A minibinder for Achromobacter lysozyme, step by step

Our target is a lysozyme from Achromobacter, possibly a single domain of it: MGRSAMMCGAYGLMLMNAWPALVYASGITAAQNRQCIGLASAHQVAAGSRNVGLYPDQTLAQLKADKSFTFSDAELKAVVNNVYFGGVSVIAPPMGVYKAVYDSCVRGGPDPRWKPLQ

We start from this 92-residue minibinder: MISLKELLEKVEKKLEEFVKELKEKGVNRYEIRIEVDLESDGSFGVRVDISASKDGGEIHYLVMVFNPSKFTEEIIEKLLENNLQDFLDFLS

A model of the two together, with the target as the first chain:
Amino acid sequence: MGRSAMMCGAYGLMLMNAWPALVYASGITAAQNRQCIGLASAHQVAAGSRNVGLYPDQTLAQLKADKSFTFSDAELKAVVNNVYFGGVSVIAPPMGVYKAVYDSCVRGGPDPRWKPLQ
Amino acid sequence: MISLKELLEKVEKKLEEFVKELKEKGVNRYEIRIEVDLESDGSFGVRVDISASKDGGEIHYLVMVFNPSKFTEEIIEKLLENNLQDFLDFLS
């Protein structure tokens, strides 16, 4: 199961999955919410640093020095790459970046309706 | 490189102005935390965590991280001003 559990793409055809656990209206636990806040906060910090002219390696060093972020080095590199070079608008204000990342995280991924037209 | 005292004075001054602006926008619930990490070699970092909401509305978060050993004073001032203003603009 679990979904959920689940599952993840690097390994062949073996996938599963089933029923959502009953959660309150947000659809996530308090621990998952804290994780999503942390992820969005890291992107927000990176976007603020990008907007004042820090280079990606300076921003990565900033994020790695903060003891409150519990992400791995690889995860922090992904945050910086997403902010500087990813699908997030280069000029987006840091609060807009926070909201986009938080909303995507609590949803469990990109909105399926927000995709290129065929 | 600015001292810890100088950085905290800049942060405090800007936060006082920021709180006045929050109140003018009708924000009645907010929390501000400042964490200072001191290293044995005299280097330091400052993290500011802000959360705010209006009358039962969605809680909004801002995190600012200052590392004076790696940032110029100009960058620190721009980060502080720009991030606080961005938060205020978002609340409008």

The site is mostly helical. The binder's third strand lies along it, making backbone hydrogen bonds to the target's Gln44 and Gln62. The binder's second helix covers the target's Val52, Leu54 and the stretch from Pro93 to Met95, while its first two strands form salt bridges with the target's Lys67 and Asp66.

Every structure and binding outcome here is computed, not measured. Each step mutates the best binder so far, which we call the incumbent.

1. We begin with Phe90Leu, predicted to be strongly affinity-reducing. In the incumbent, this phenylalanine on the second helix rests against the target's Met95. With leucine, the binder finds no reliable placement. Aromatic rings pair well with methionine, and leucine may be a poor substitute despite being hydrophobic.

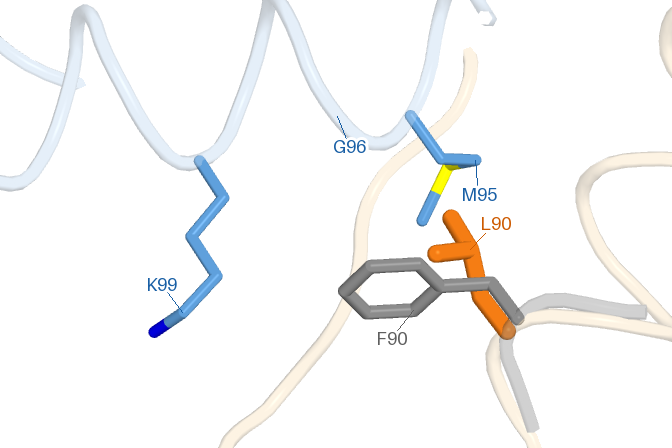
Phe90Leu overlaid on the earlier pose, with the old side chain gray, the new one orange, and target Met95, Gly96 and Lys99 blue. These views use one predicted model apiece and draw its polar contacts as dashes; the discussion ignores those that don't recur across predictions.

2. Built from the incumbent, the variant with Glu35Lys and Phe71Met is the stronger predicted binder. On the first strand, glutamate only grazes the target's Ser68, whereas lysine hydrogen-bonds to it. In the loop, methionine keeps phenylalanine's contact with target Gln62 but loses Leu54. The binder's Lys70 and Leu79 also gain contacts with target Ala61 and Gly48, respectively. We cannot divide the credit, and both mutations go forward.

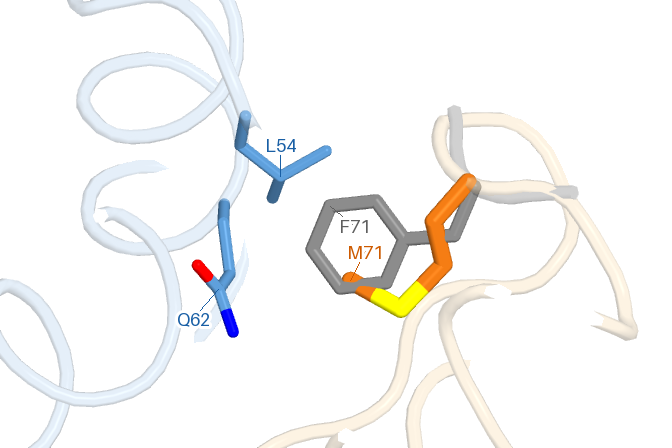
Phe71Met beside target Leu54 and Gln62, with the old binder overlaid on the new pose.

3. The Arg33Glu variant, modelled with the target, appears to bind more strongly. This first-strand arginine has no steady partner, and glutamate only brushes the target's Ala10, so direct contact explains little. The binder shifts, losing the bond from its Lys35 to target Ser68 but separating its Asp37 from target Asp66. Less repulsion between those acids may help. We keep the mutation.

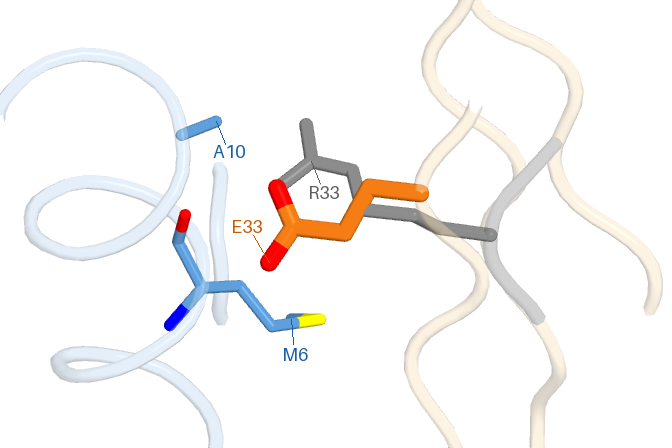
Arg33Glu with target Met6 and Ala10.

4. Next come His60Tyr and Phe87Leu, together predicted to be strongly affinity-reducing. On the third strand, tyrosine packs against the target's Met95, which histidine hardly reaches. On the second helix, leucine touches that methionine, as phenylalanine does. The binder shifts, and its Lys70 leaves target Ala65. The fit around the methionine may be disturbed, but neither mutation can be singled out.

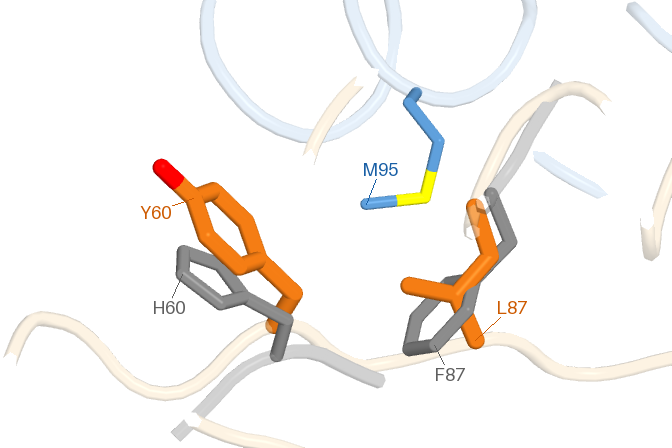
Phe87Leu and His60Tyr around target Met95.

5. Adding Val63Arg and Asn67Asp to the incumbent gives a binder predicted to be about as strong. On the third strand, arginine retains valine's backbone bond to target Gln44 and its contact with Val45. It gives up the target's Ser41 but reaches Phe69, hydrogen-bonds to Ser68 and forms a salt bridge with Asp66. The loop aspartate stays peripheral, like the asparagine before it. The binder shifts and its Lys70 loses target Ala65, so gains and losses may cancel. The incumbent stays.

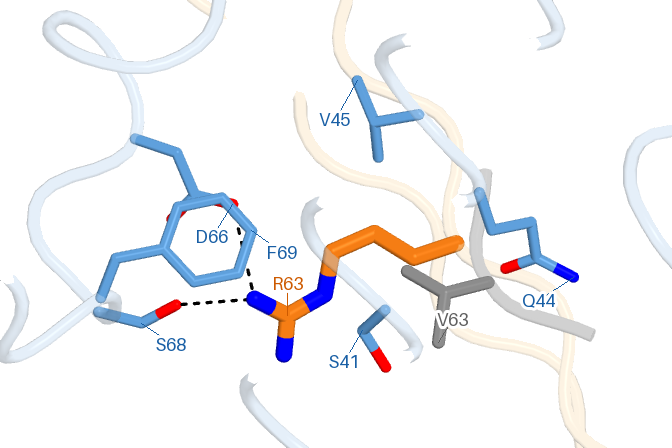
Val63Arg among target Ser41, Gln44, Val45, Asp66, Ser68 and Phe69.

6. Modelled in complex, the variant with Lys35Phe and Glu39Leu looks like a far weaker binder. In the incumbent's first strand, Lys35 now hydrogen-bonds to the backbone of target Met6, and Glu39 lightly touches target Lys67. The variant has no dependable pose. Hydrophobic side chains cannot supply those polar interactions, though either mutation could be responsible.

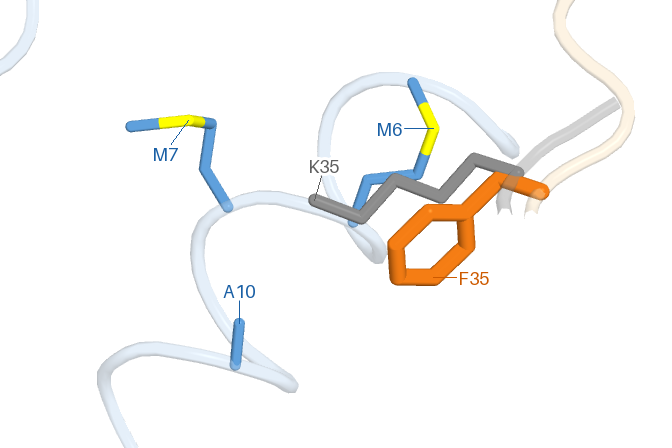
Lys35Phe overlaid on the earlier pose, near target Met6, Met7 and Ala10.

7. For Leu79Lys, the prediction is a large loss of affinity. This second-helix leucine sits against the target's Gly48 and Val52. Lysine keeps the valine contact and hydrogen-bonds to target Ser49 and Gln62, but the binder shifts and its Asp37 approaches target Asp66 again. The new bonds probably fail to repay the cost of partly burying a charge.

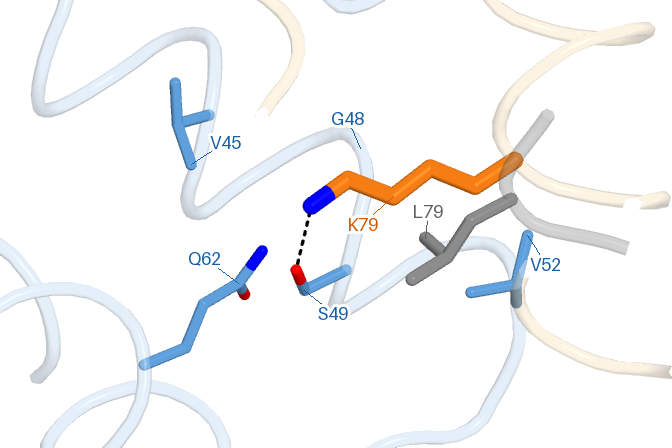
Leu79Lys with target Val45, Gly48, Ser49, Val52 and Gln62.

8. Made from the incumbent, Asp86Glu is predicted to be much the weaker binder. On the second helix, both acids lie against the target's Pro93, Pro94 and Met95 and hydrogen-bond to the Met95 backbone. Elsewhere, the binder's Asp37 nears target Asp66, and its Lys70 loses target Ala65. The local contacts do not explain so large a drop, although the extra methylene may strain the fit.

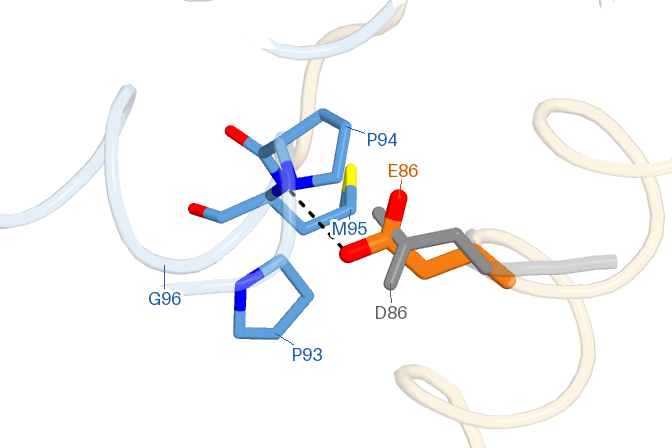
Asp86Glu beside target Pro93, Pro94, Met95 and Gly96.

9. The Asp86Ile variant, modelled with the target, seems to bind far more weakly. No convincing pose emerges. Isoleucine's side chain cannot accept the hydrogen bond that aspartate takes from the target's Met95 backbone, which plausibly contributes.

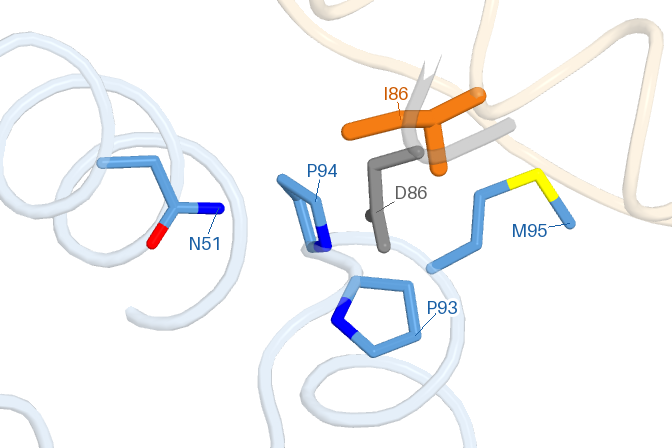
Asp86Ile with target Asn51, Pro93, Pro94 and Met95.

10. Our next mutation, Phe90Val, is predicted to be strongly affinity-reducing. The incumbent's ring now touches both Met95 and Lys99 of the target, and with valine the binder has no settled placement. A short, branched side chain probably cannot span that surface, and valine is also less comfortable in a helix.

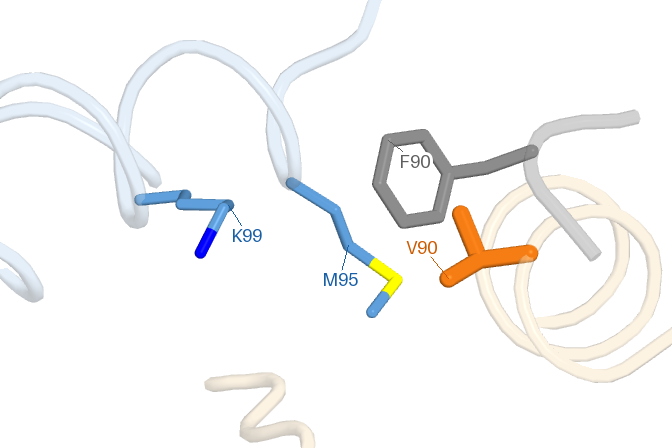
Phe90Val beside target Met95 and Lys99.

11. Built from the incumbent, Lys70Ile is the stronger predicted binder. This loop lysine lies against the target's Ala61 and Ala65. As the binder shifts, isoleucine settles against target Gln58, Ala61 and Gln62. A compact hydrophobic group may suit the alanine and the carbon stems of the glutamines. The gain comes even though the binder's Asp37 is again close to target Asp66, so that repulsion cannot be decisive. This is our new incumbent.

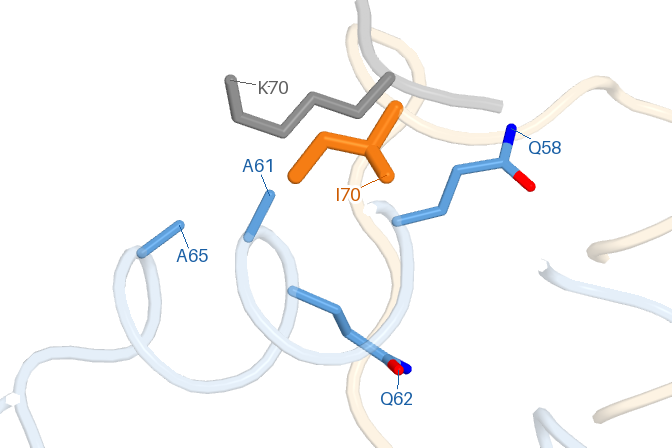
Lys70Ile with target Gln58, Ala61, Gln62 and Ala65.

12. In the modelled complex, the variant with Leu15Trp and Phe90Thr appears to bind more weakly. Neither residue at position 15, on the first helix, makes steady target contact. Threonine retains phenylalanine's contact with target Met95 but loses Lys99. Losing the ring may again be costly, though we cannot separate that from any effect of tryptophan within the binder.

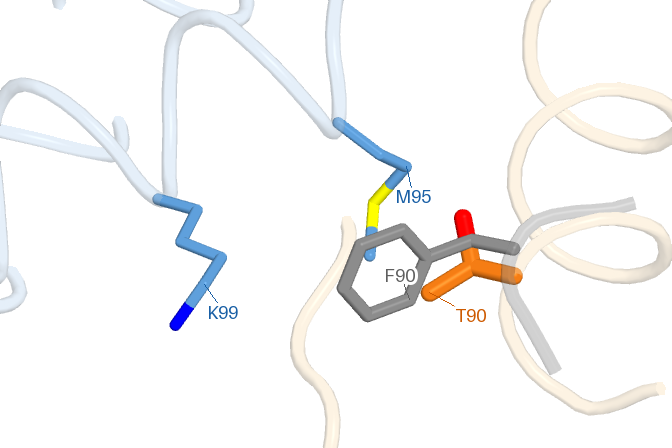
Phe90Thr beside target Met95 and Lys99.

13. For Ile70Tyr, the computed verdict is a large reduction in affinity. Tyrosine touches the target's Ala61 and Ala65, as lysine does, and gives up isoleucine's contacts with Gln58 and Gln62. The long, rigid ring may not fit where isoleucine tucks in.

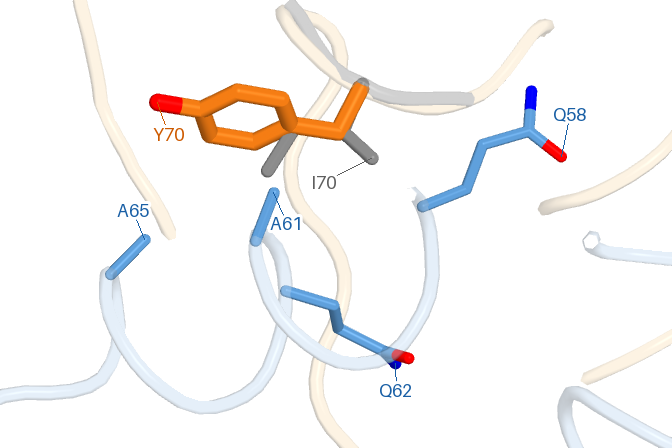
Ile70Tyr with target Gln58, Ala61, Gln62 and Ala65.

14. Introducing Leu62His into the incumbent yields a weaker predicted binder. On the third strand, histidine keeps leucine's contact with target Gln44 and adds Met95. However, the binder's Val63 loses target Ser41, and its Phe90 loses target Lys99. The polar ring may gain its contact at the expense of packing elsewhere.

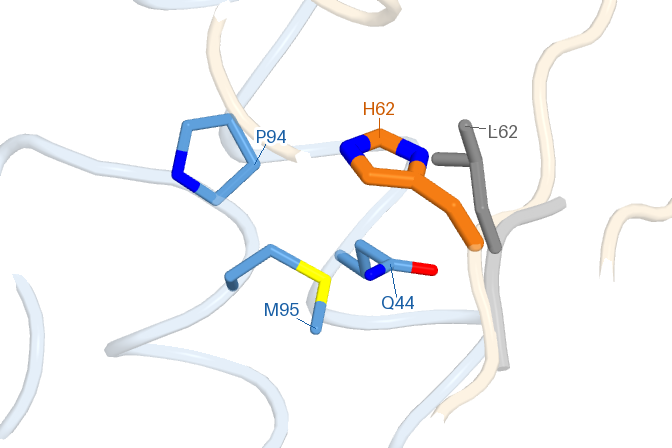
Leu62His near target Gln44, Pro94 and Met95.

15. Modelled with the target, the variant with Ile34Ala and Asp86Asn seems a far weaker binder. It has no trustworthy pose. The binder's Ile34, on the first strand, has no steady target contact, but trimming it could loosen the fold. Asparagine removes the charge beside the target's Met95 backbone and could weaken that hydrogen bond. Either or both may matter.

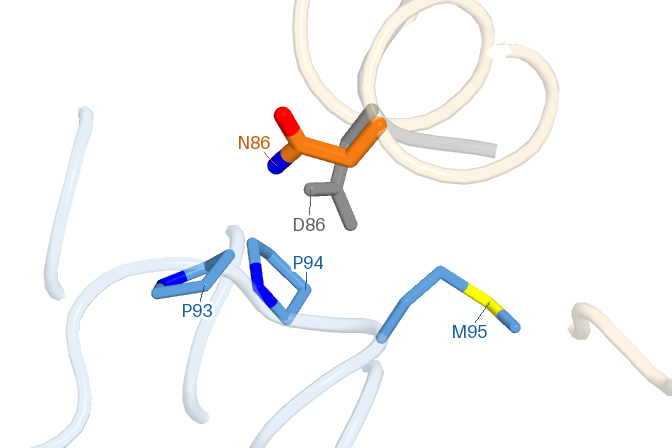
Asp86Asn overlaid on the earlier pose, beside target Pro93, Pro94 and Met95.

16. Tyr61Arg with Val63Leu is predicted to be roughly affinity-neutral. Both third-strand positions keep their backbone bonds to target Gln44. Arginine lies against target Ile37 and Tyr98, as tyrosine does, and leucine adds target Phe69 to valine's contacts with Ser41 and Val45. Meanwhile, the binder's Asp37 loses target Lys67, and its Phe90 loses target Lys99. Reliance on backbone bonds may explain the tolerance. The incumbent stays.

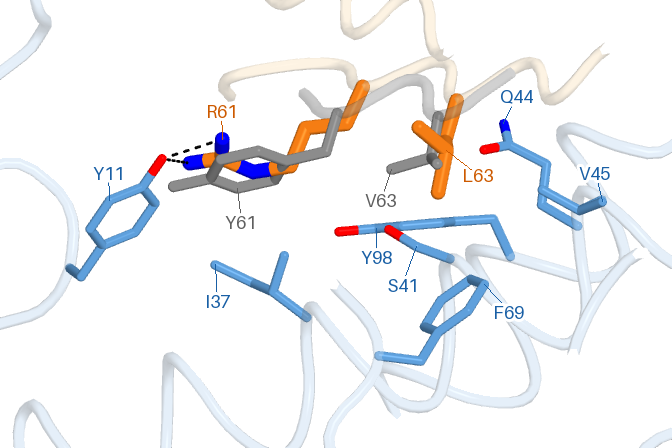
Tyr61Arg and Val63Leu among target Ile37, Ser41, Gln44, Val45, Phe69 and Tyr98.

The best design is therefore the one from step 11, carrying Arg33Glu, Glu35Lys, Lys70Ile and Phe71Met. It is predicted to bind far better than the starting design, in a confidently modelled interface where its Met71 touches both Leu54 and Gln62 of the target.

Here is its sequence: MISLKELLEKVEKKLEEFVKELKEKGVNRYEIEIKVDLESDGSFGVRVDISASKDGGEIHYLVMVFNPSIMTEEIIEKLLENNLQDFLDFLS

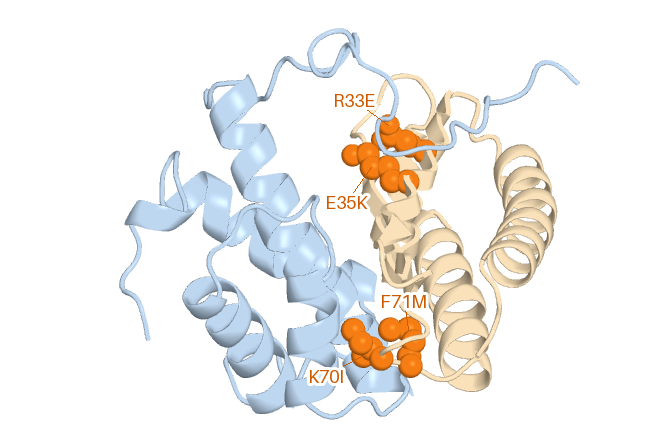
The final complex, with the target pale blue, the binder pale orange and the side chains changed from the start as orange spheres.

So what does this target want? The predictions favor an aspartate at binder position 86, bonded to the target's Met95 backbone, and a phenylalanine at 90, spanning target Met95 and Lys99. Every variant that alters either does worse, even with a conservative substitution. They also favor leucine at 79 against target Gly48 and Val52, leucine over histidine at 62, and isoleucine over lysine or tyrosine at 70.

The binder's third strand supplies backbone bonds through positions 61, 63 and 65, and the first two accept other side chains in the pairs tried. On the first strand, the predictions favor glutamate at 33, along with lysine at 35 when paired with methionine at loop position 71. They argue against a lysine at 79, against making 35 and 39 both hydrophobic, and against rearranging the side chains around the target's Met95. At this site, an extra hydrogen bond or salt bridge does not by itself promise better predicted binding.